Student: A phenylalanine sits on a helix in the middle of this site on the target, a hydrogenase maturation protease from Calditrichota. The binder is an 83-residue helical miniprotein.

Target sequence: MDYEQLKQIISSKPLIIGIGNELRGDDGAGIILVQRIQTSGYKNTLIVGGTPENYLQKIITMPSESRLWIDAINWGSSAGGFKIFQKEEINHFAISTHNFSLTVITKFLNEFRPIPDFFLGIQPQNLALGEYLSTPVDHIVNELAGIITKQLEKSGLI

Starting binder: SEEERAFRAAQKLVKRLRKALKELLKVKPPALRPKIRIVDNLVQQFIERLEATPKGSAEYRELKKRFVRLADTLEEIVDIFRQ

Here is the predicted structure of the unmutated complex.
Amino acid sequence: MDYEQLKQIISSKPLIIGIGNELRGDDGAGIILVQRIQTSGYKNTLIVGGTPENYLQKIITMPSESRLWIDAINWGSSAGGFKIFQKEEINHFAISTHNFSLTVITKFLNEFRPIPDFFLGIQPQNLALGEYLSTPVDHIVNELAGIITKQLEKSGLI
Amino acid sequence: SEEERAFRAAQKLVKRLRKALKELLKVKPPALRPKIRIVDNLVQQFIERLEATPKGSAEYRELKKRFVRLADTLEEIVDIFRQ
Repeated sequence: MDYEQLKQIISSKPLIIGIGNELRGDDGAGIILVQRIQTSGYKNTLIVGGTPENYLQKIITMPSESRLWIDAINWGSSAGGFKIFQKEEINHFAISTHNFSLTVITKFLNEFRPIPDFFLGIQPQNLALGEYLSTPVDHIVNELAGIITKQLEKSGLI
Repeated sequence: SEEERAFRAAQKLVKRLRKALKELLKVKPPALRPKIRIVDNLVQQFIERLEATPKGSAEYRELKKRFVRLADTLEEIVDIFRQ
């Protein structure tokens, strides 16, 4: 189950990276989840929005044993579903006008700091302009924040 | 050896790609210039690490293999910047 895999990832002292656009409804899910994790006091977090290529130096230098990328991904599940994706899967599901795919970004990062990358996708419902999460996405973001925070405490990371 | 030939080709390719990045800085919009600089600075840091690593070490052999992969990835990145 993805909850157990997520707990194992959190135990590995990840840099937790939020991707998305908080002005486009549920496309803010990754950002909002990271913001909620930040309230726990965990320092290894970064919000890159839609431009991870602007943060390459910081991603390389922050102390971590892995990277956990969090984004809204449409893979055809019900709204508020979540999944841990393989990196080969994520380019097929992300709709972006950005110049840099996460595949290219992670390939580049791994030549400088070869640590595992993990990808947490949240199924969106609504991507229209607005600074709100839909009800099902808000519920899963709150649940995931609680699970991640609890595992960070259990692992002594906060 | 094939590994050494690949490394020498990678050195030449990275040098050519870095020249291309410098030319792109002259013509690309201001929003892209910091991104181009970040990439070039990181490539420079890798080269400096490679040059500072003892050539007989296991670390050096690993860095040479990574440099060949870096050259491929850098070419992809430069192609993105050109679009």

What surrounds that phenylalanine?

Tutor: It is the target's Phe108, in a hydrophobic patch with Leu56, Ile60, Phe100, Val104 and Phe112, bordered by polar residues. The binder's second and third helices lie across it. All structures and outcomes here are model predictions, and experiments might show something different. Each candidate is compared with the parent sequence, the best design so far.

Student: The binder's Leu42 rests against the target's Leu56, Gln57, Ile60, Phe108 and Phe112. What happens to binding with L42P?

Tutor: It is predicted to get far weaker, and no reliable complex emerges. Proline probably both disrupts the second helix and leaves leucine's space underfilled.

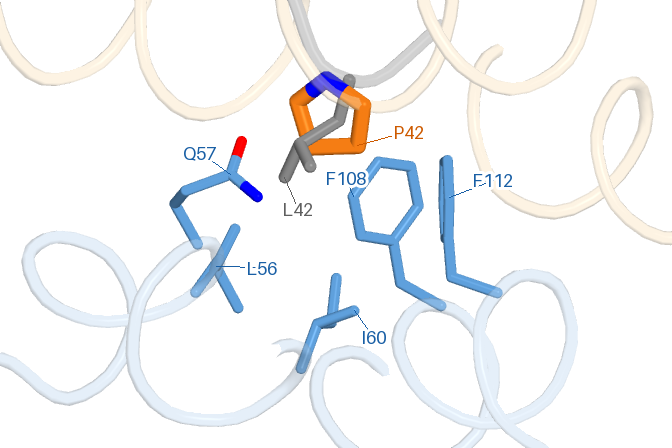
L42P overlaid on the parent's pose near target Leu56, Gln57, Ile60, Phe108 and Phe112, with the old side chain gray, the new one orange and target residues blue. In every panel, a dashed line is a polar contact in that particular model; the text counts only contacts that most of the models share.

Student: On the binder's third helix, Leu70 touches the target's Phe108, Glu111 and Phe112. What does L70Y do to the strength of the complex?

Tutor: It greatly weakens it in the prediction, leaving the binder's placement uncertain. Tyrosine's ring may be too bulky for this space.

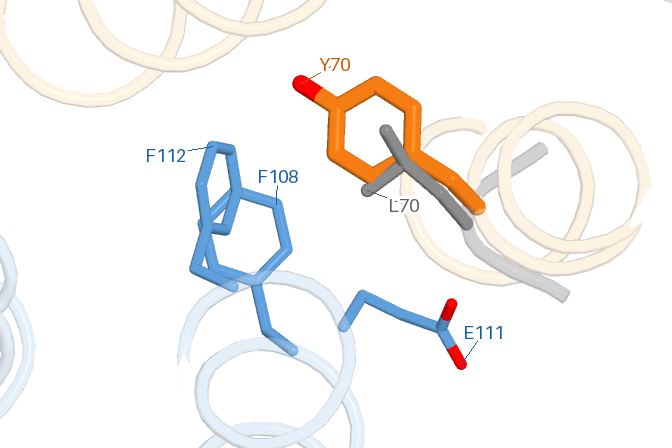
L70Y beside target Phe108, Glu111 and Phe112.

Student: Back to the binder's Leu42, in the hydrophobic patch. What would you expect from L42A?

Tutor: Expect much weaker binding, with no dependable arrangement of the chains. Alanine suits a helix, so the likely problem is the hole left by leucine's missing carbons.

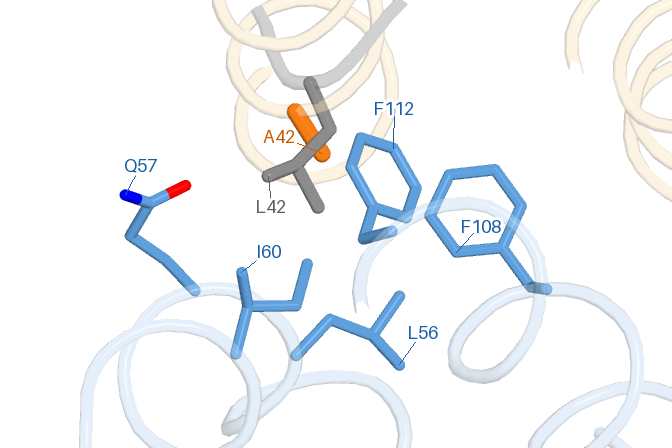
L42A among target Leu56, Gln57, Ile60, Phe108 and Phe112.

Student: Its neighbor Val43 leans on the target's Phe108. Can you tell me whether V43Y improves or worsens binding?

Tutor: It worsens predicted binding severely, and the docking becomes unclear. A large, rigid ring may crowd the helices or the target's phenylalanines.

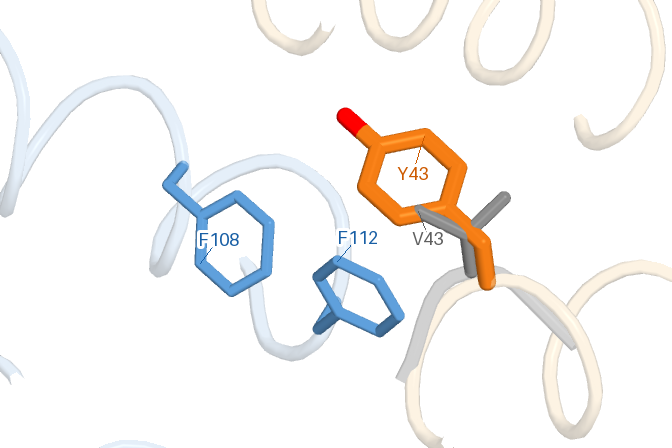
V43Y near target Phe108 and Phe112.

Student: The binder's Ile77, on the third helix, meets the target's Phe100, Val104 and Phe108. Imagine a version differing only by I77L. How would its affinity compare?

Tutor: Predicted affinity is lower, with no trustworthy binding geometry. Leucine is the same size but branches farther from the backbone, so shape probably matters here.

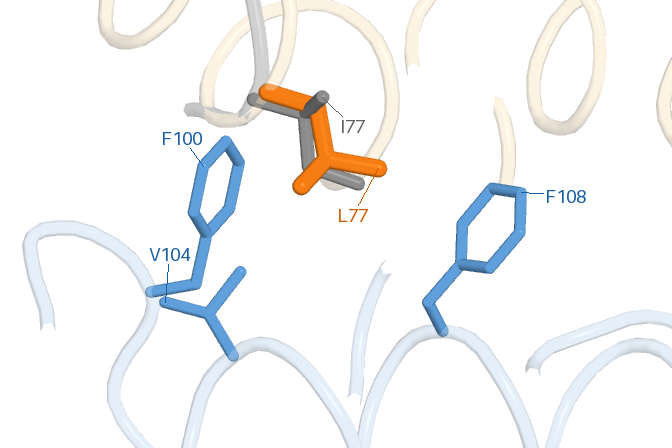
I77L beside target Phe100, Val104 and Phe108.

Student: On that helix, the binder's Arg66 hydrogen-bonds to the backbone of the target's Glu111 and lies against Pro114. Will R66M let the binder engage more strongly?

Tutor: No, far less strongly in the prediction, which settles on no clear complex. Methionine is long and flexible but lacks arginine's charged, hydrogen-bonding tip, which may matter at this edge.

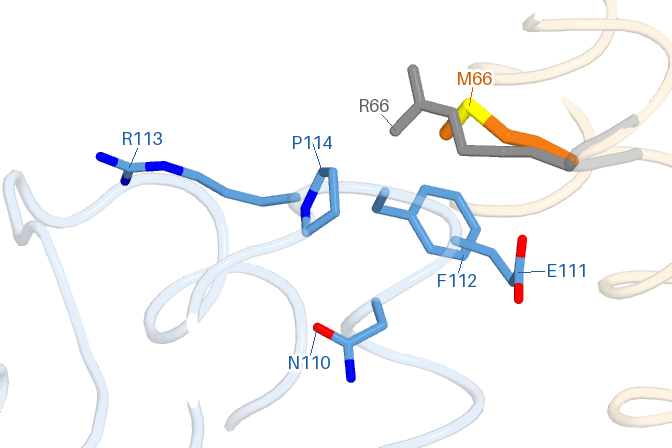
R66M near target Asn110, Glu111, Phe112, Arg113 and Pro114.

Student: What happens if we go with L42E, replacing the binder leucine that touches the target's Leu56, Ile60 and nearby phenylalanines?

Tutor: Predicted binding falls sharply, without a convincing bound structure. Burying a carboxylate among hydrophobic groups is costly. Like proline and alanine, glutamate probably cannot supply the nonpolar bulk needed.

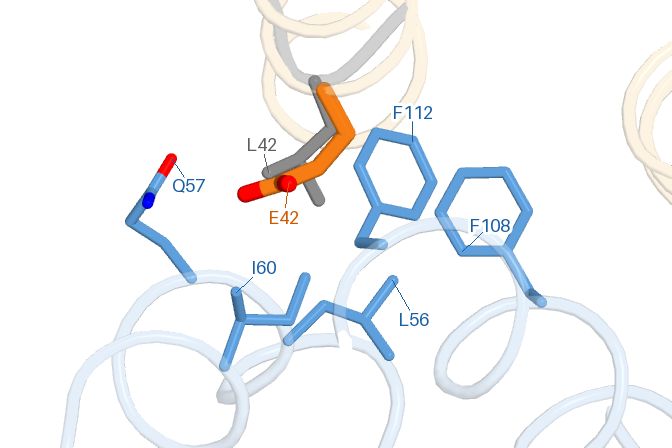
L42E overlaid on the parent's pose, with target Leu56, Gln57, Ile60, Phe108 and Phe112.

Student: What does R66L do to the complex, at the binder arginine that reaches the target's Glu111 backbone and Pro114?

Tutor: The modelled complex is much weaker, and its geometry unresolved. Leucine, like methionine, offers only a nonpolar surface, apparently a poor replacement for arginine.

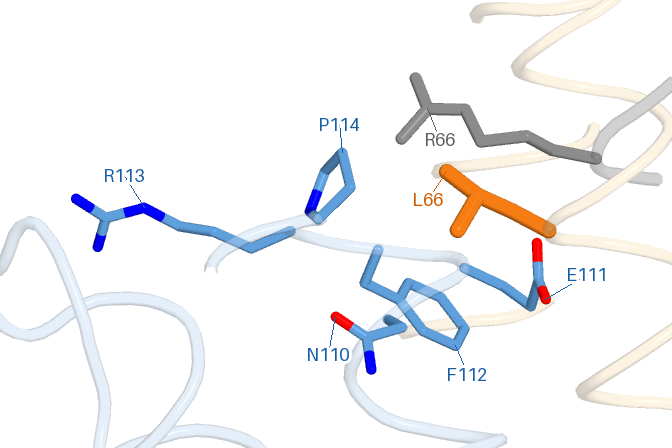
R66L overlaid on the parent's pose, with target Asn110, Glu111, Phe112, Arg113 and Pro114.

Student: The binder's Leu32, on the second helix, only grazes the target's Asn99. What would you expect from L32I?

Tutor: Expect stronger binding, so this candidate becomes the parent sequence. Ile32 makes no lasting target contact, and the binder's Val43 slips off the target's Phe108. The contacts don't explain the gain, though the helices may settle differently.

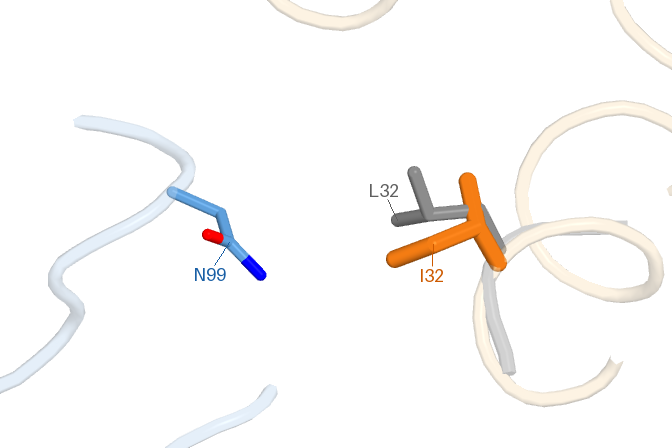
L32I near target Asn99.

Student: In this parent, the binder's Ile77 still touches the target's Phe100, Val104 and Phe108. Does I77L improve or worsen binding now?

Tutor: It worsens it again, as computed. This time Leu77 visibly reaches the same target residues, which suggests that having the same partners does not guarantee an equally snug fit.

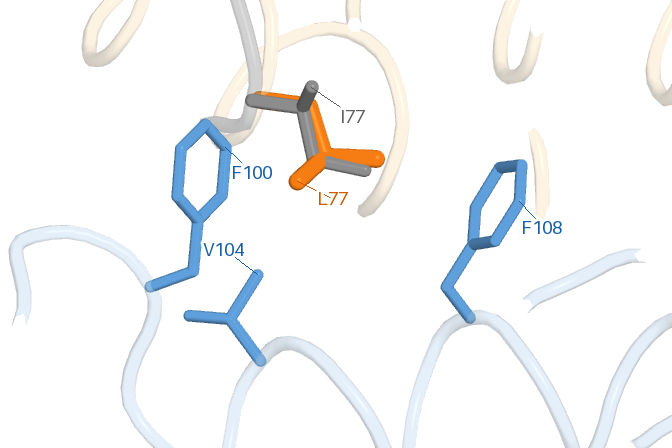
I77L in the new parent, with target Phe100, Val104 and Phe108.

Student: The binder's Thr73, on the third helix, sits against the target's Lys107 and Phe108. How would a candidate with T73I compare?

Tutor: It has higher predicted affinity, and is carried forward along with L32I. Ile73 keeps those contacts and adds the target's Glu111, which the binder's Leu70 stops touching. Isoleucine retains threonine's branching without its hydroxyl, and probably better covers the aromatic ring and the carbon stems of the charged residues.

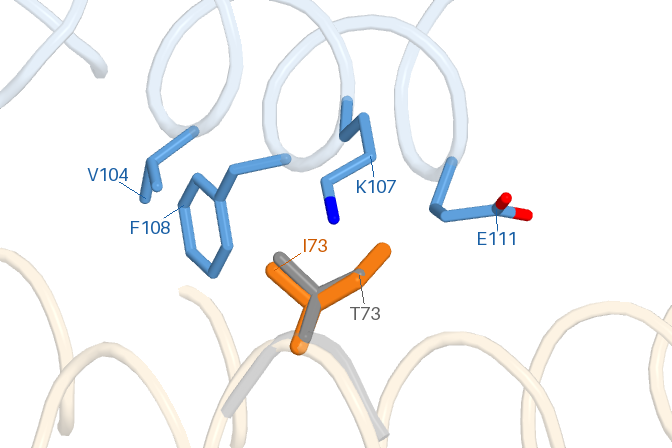
T73I among target Val104, Lys107, Phe108 and Glu111.

Student: The binder's Val43 now just brushes the target's Phe112. Will V43L make it engage more strongly?

Tutor: No, about as strongly in the prediction, so the parent sequence stays. Leu43 also just brushes Phe112, while the binder's Leu70 regains the target's Glu111. There seems to be room for a modest aliphatic group here, though tyrosine did not suit the starting design.

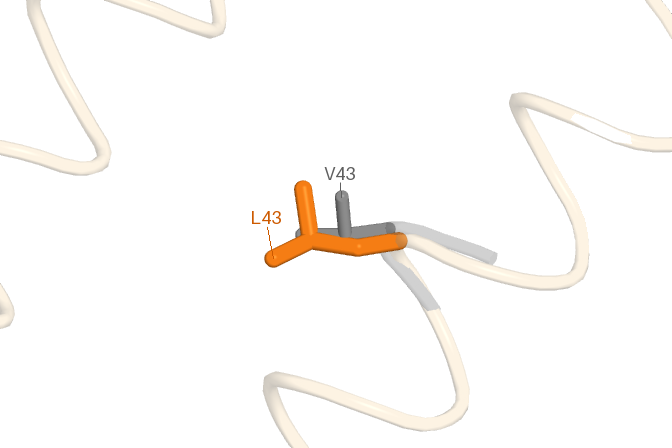
V43L, with no target residue close enough to be drawn.

Student: In this parent, the binder's Arg66 has only the target's Pro114 as a steady partner. What happens with R66Y?

Tutor: Binding is predicted to get far weaker, with no credible placement. The earlier backbone hydrogen bond is already absent from this parent, so it cannot be the whole story. Methionine, leucine and tyrosine all remove a positive charge near the target's Glu111, a plausible common cause.

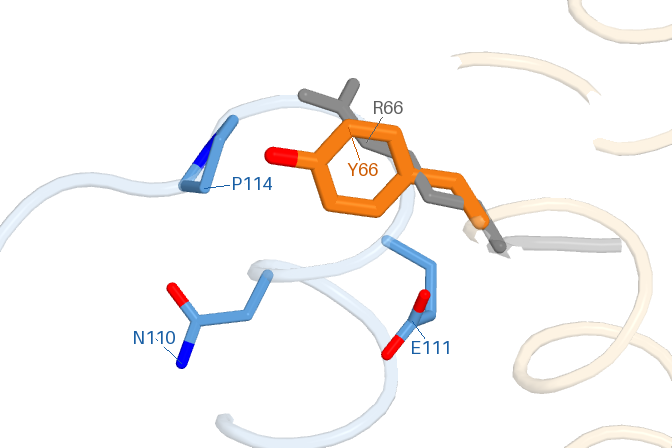
R66Y near target Asn110, Glu111 and Pro114.

Student: The binder's Arg49, on the second helix, has no regular contact with the target. What does R49L do to the complex?

Tutor: It weakens it, according to the prediction. Leu49 finds no partner either, so contacts offer no explanation. Arginine might help through overall charge or the binder's own stability.

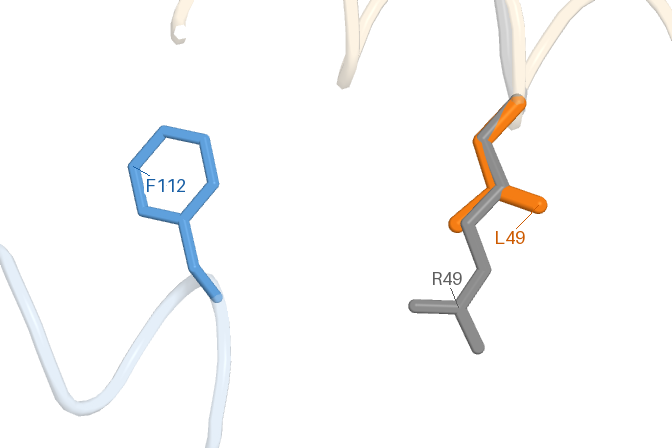
R49L near target Phe112.

Student: What would you expect from I77R, where the binder's isoleucine nestles among the target's Phe100, Val104 and Phe108?

Tutor: Expect much weaker binding, with no well-defined complex. A long, charged side chain is probably hard to bury here. Together with the leucine results, this suggests a need for both hydrophobicity and a particular shape.

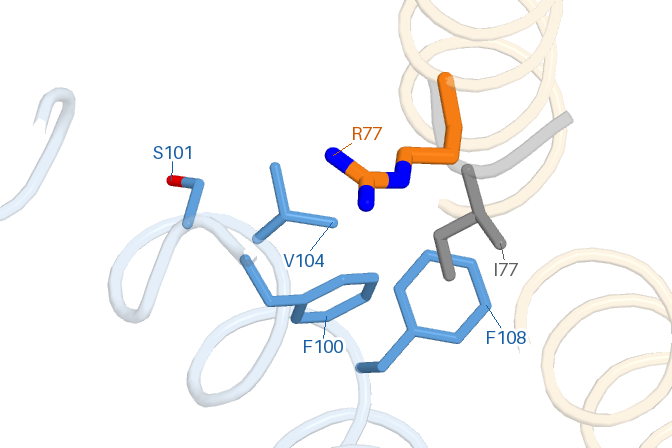
I77R among target Phe100, Ser101, Val104 and Phe108.

Student: The binder's Leu13 is on the first helix and makes no sustained target contact. Does L13K improve or worsen binding?

Tutor: It improves predicted binding greatly, and joins L32I and T73I in the parent sequence. Lys13 also stays clear of the target, so the contacts leave this unexplained. Lysine may suit the binder's surface or charge balance better, but that is conjecture.

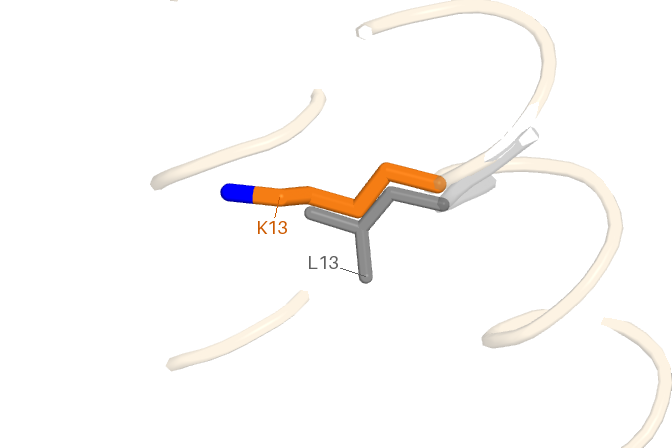
L13K, with no target residue near enough to be drawn.

Student: On the second helix, the binder's Lys35 lies along the target's Glu53, forms a salt bridge with it and hydrogen-bonds to Asn54. How would a K35F candidate compare?

Tutor: Its predicted affinity is far lower. Phe35 touches Glu53 and the target's Phe100, but both polar bonds disappear, and the binder's Ile80 loses the target's Val104. The new aromatic contact apparently cannot make up for those losses.

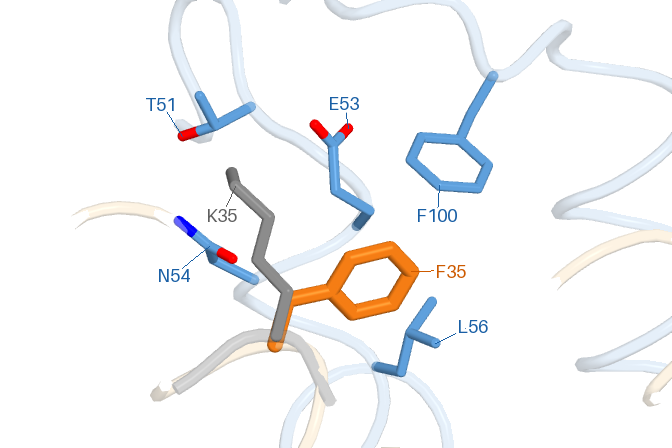
K35F near target Thr51, Glu53, Asn54, Leu56 and Phe100.

Student: The binder's Leu70 now rests on the target's Phe108 and Phe112. Will L70I make it engage more strongly?

Tutor: No, predicted binding is about the same, and the substitution is not kept. Ile70 holds Phe112 and trades Phe108 for Glu111, which the binder's Ile73 releases. Unlike tyrosine, a side chain of leucine's size seems to fit with either branching.

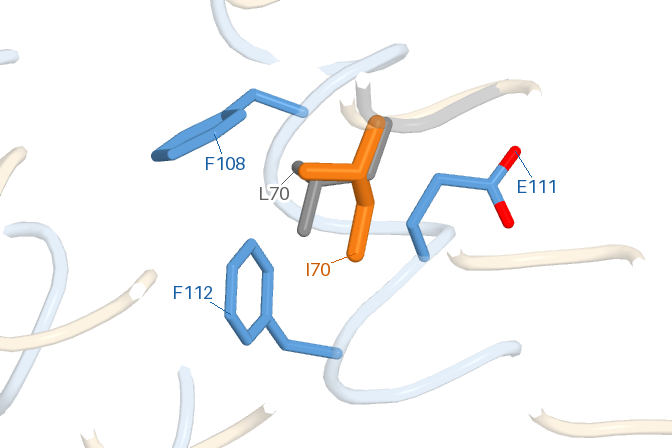
L70I beside target Phe108, Glu111 and Phe112.

Student: Which design is best overall?

Tutor: The one carrying L13K+L32I+T73I. It is predicted to bind far better than the start, with a confidently modelled interface.

Final binder: SEEERAFRAAQKKVKRLRKALKELLKVKPPAIRPKIRIVDNLVQQFIERLEATPKGSAEYRELKKRFVRLADILEEIVDIFRQ

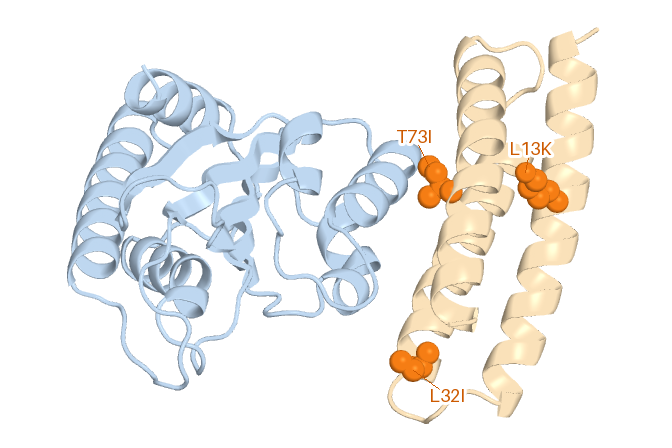
The whole final complex, with the target pale blue, the binder pale orange and the side chains that differ from the start as orange spheres.

Student: So what does this target want from a binder?

Tutor: The predictions favor closely fitted aliphatic side chains over the target's Phe108 and its hydrophobic neighbors: leucine at binder position 42, isoleucine at 73 and 77, and leucine or isoleucine at 70. The binder's Ile38, Val39, Phe46, Ile80 and Phe81 extend that surface, though none is varied here.

At the rim, they favor keeping the binder's Lys35 against the target's Glu53 and Asn54, and its Arg66 near Glu111 and Pro114. The binder's Gln45, Arg69 and Glu76, also unvaried, pair with the target's Gln57, Glu111 and Lys107 respectively. Away from direct contact, lysine at binder position 13, isoleucine at 32 and arginine at 49 are preferred for unclear reasons.

The changes to avoid in the binder, as modelled, are proline, a small side chain or a negative charge at 42, leucine or arginine at 77, tyrosine at 43 or 70, and hydrophobic replacements for the positive charges at 35 and 66.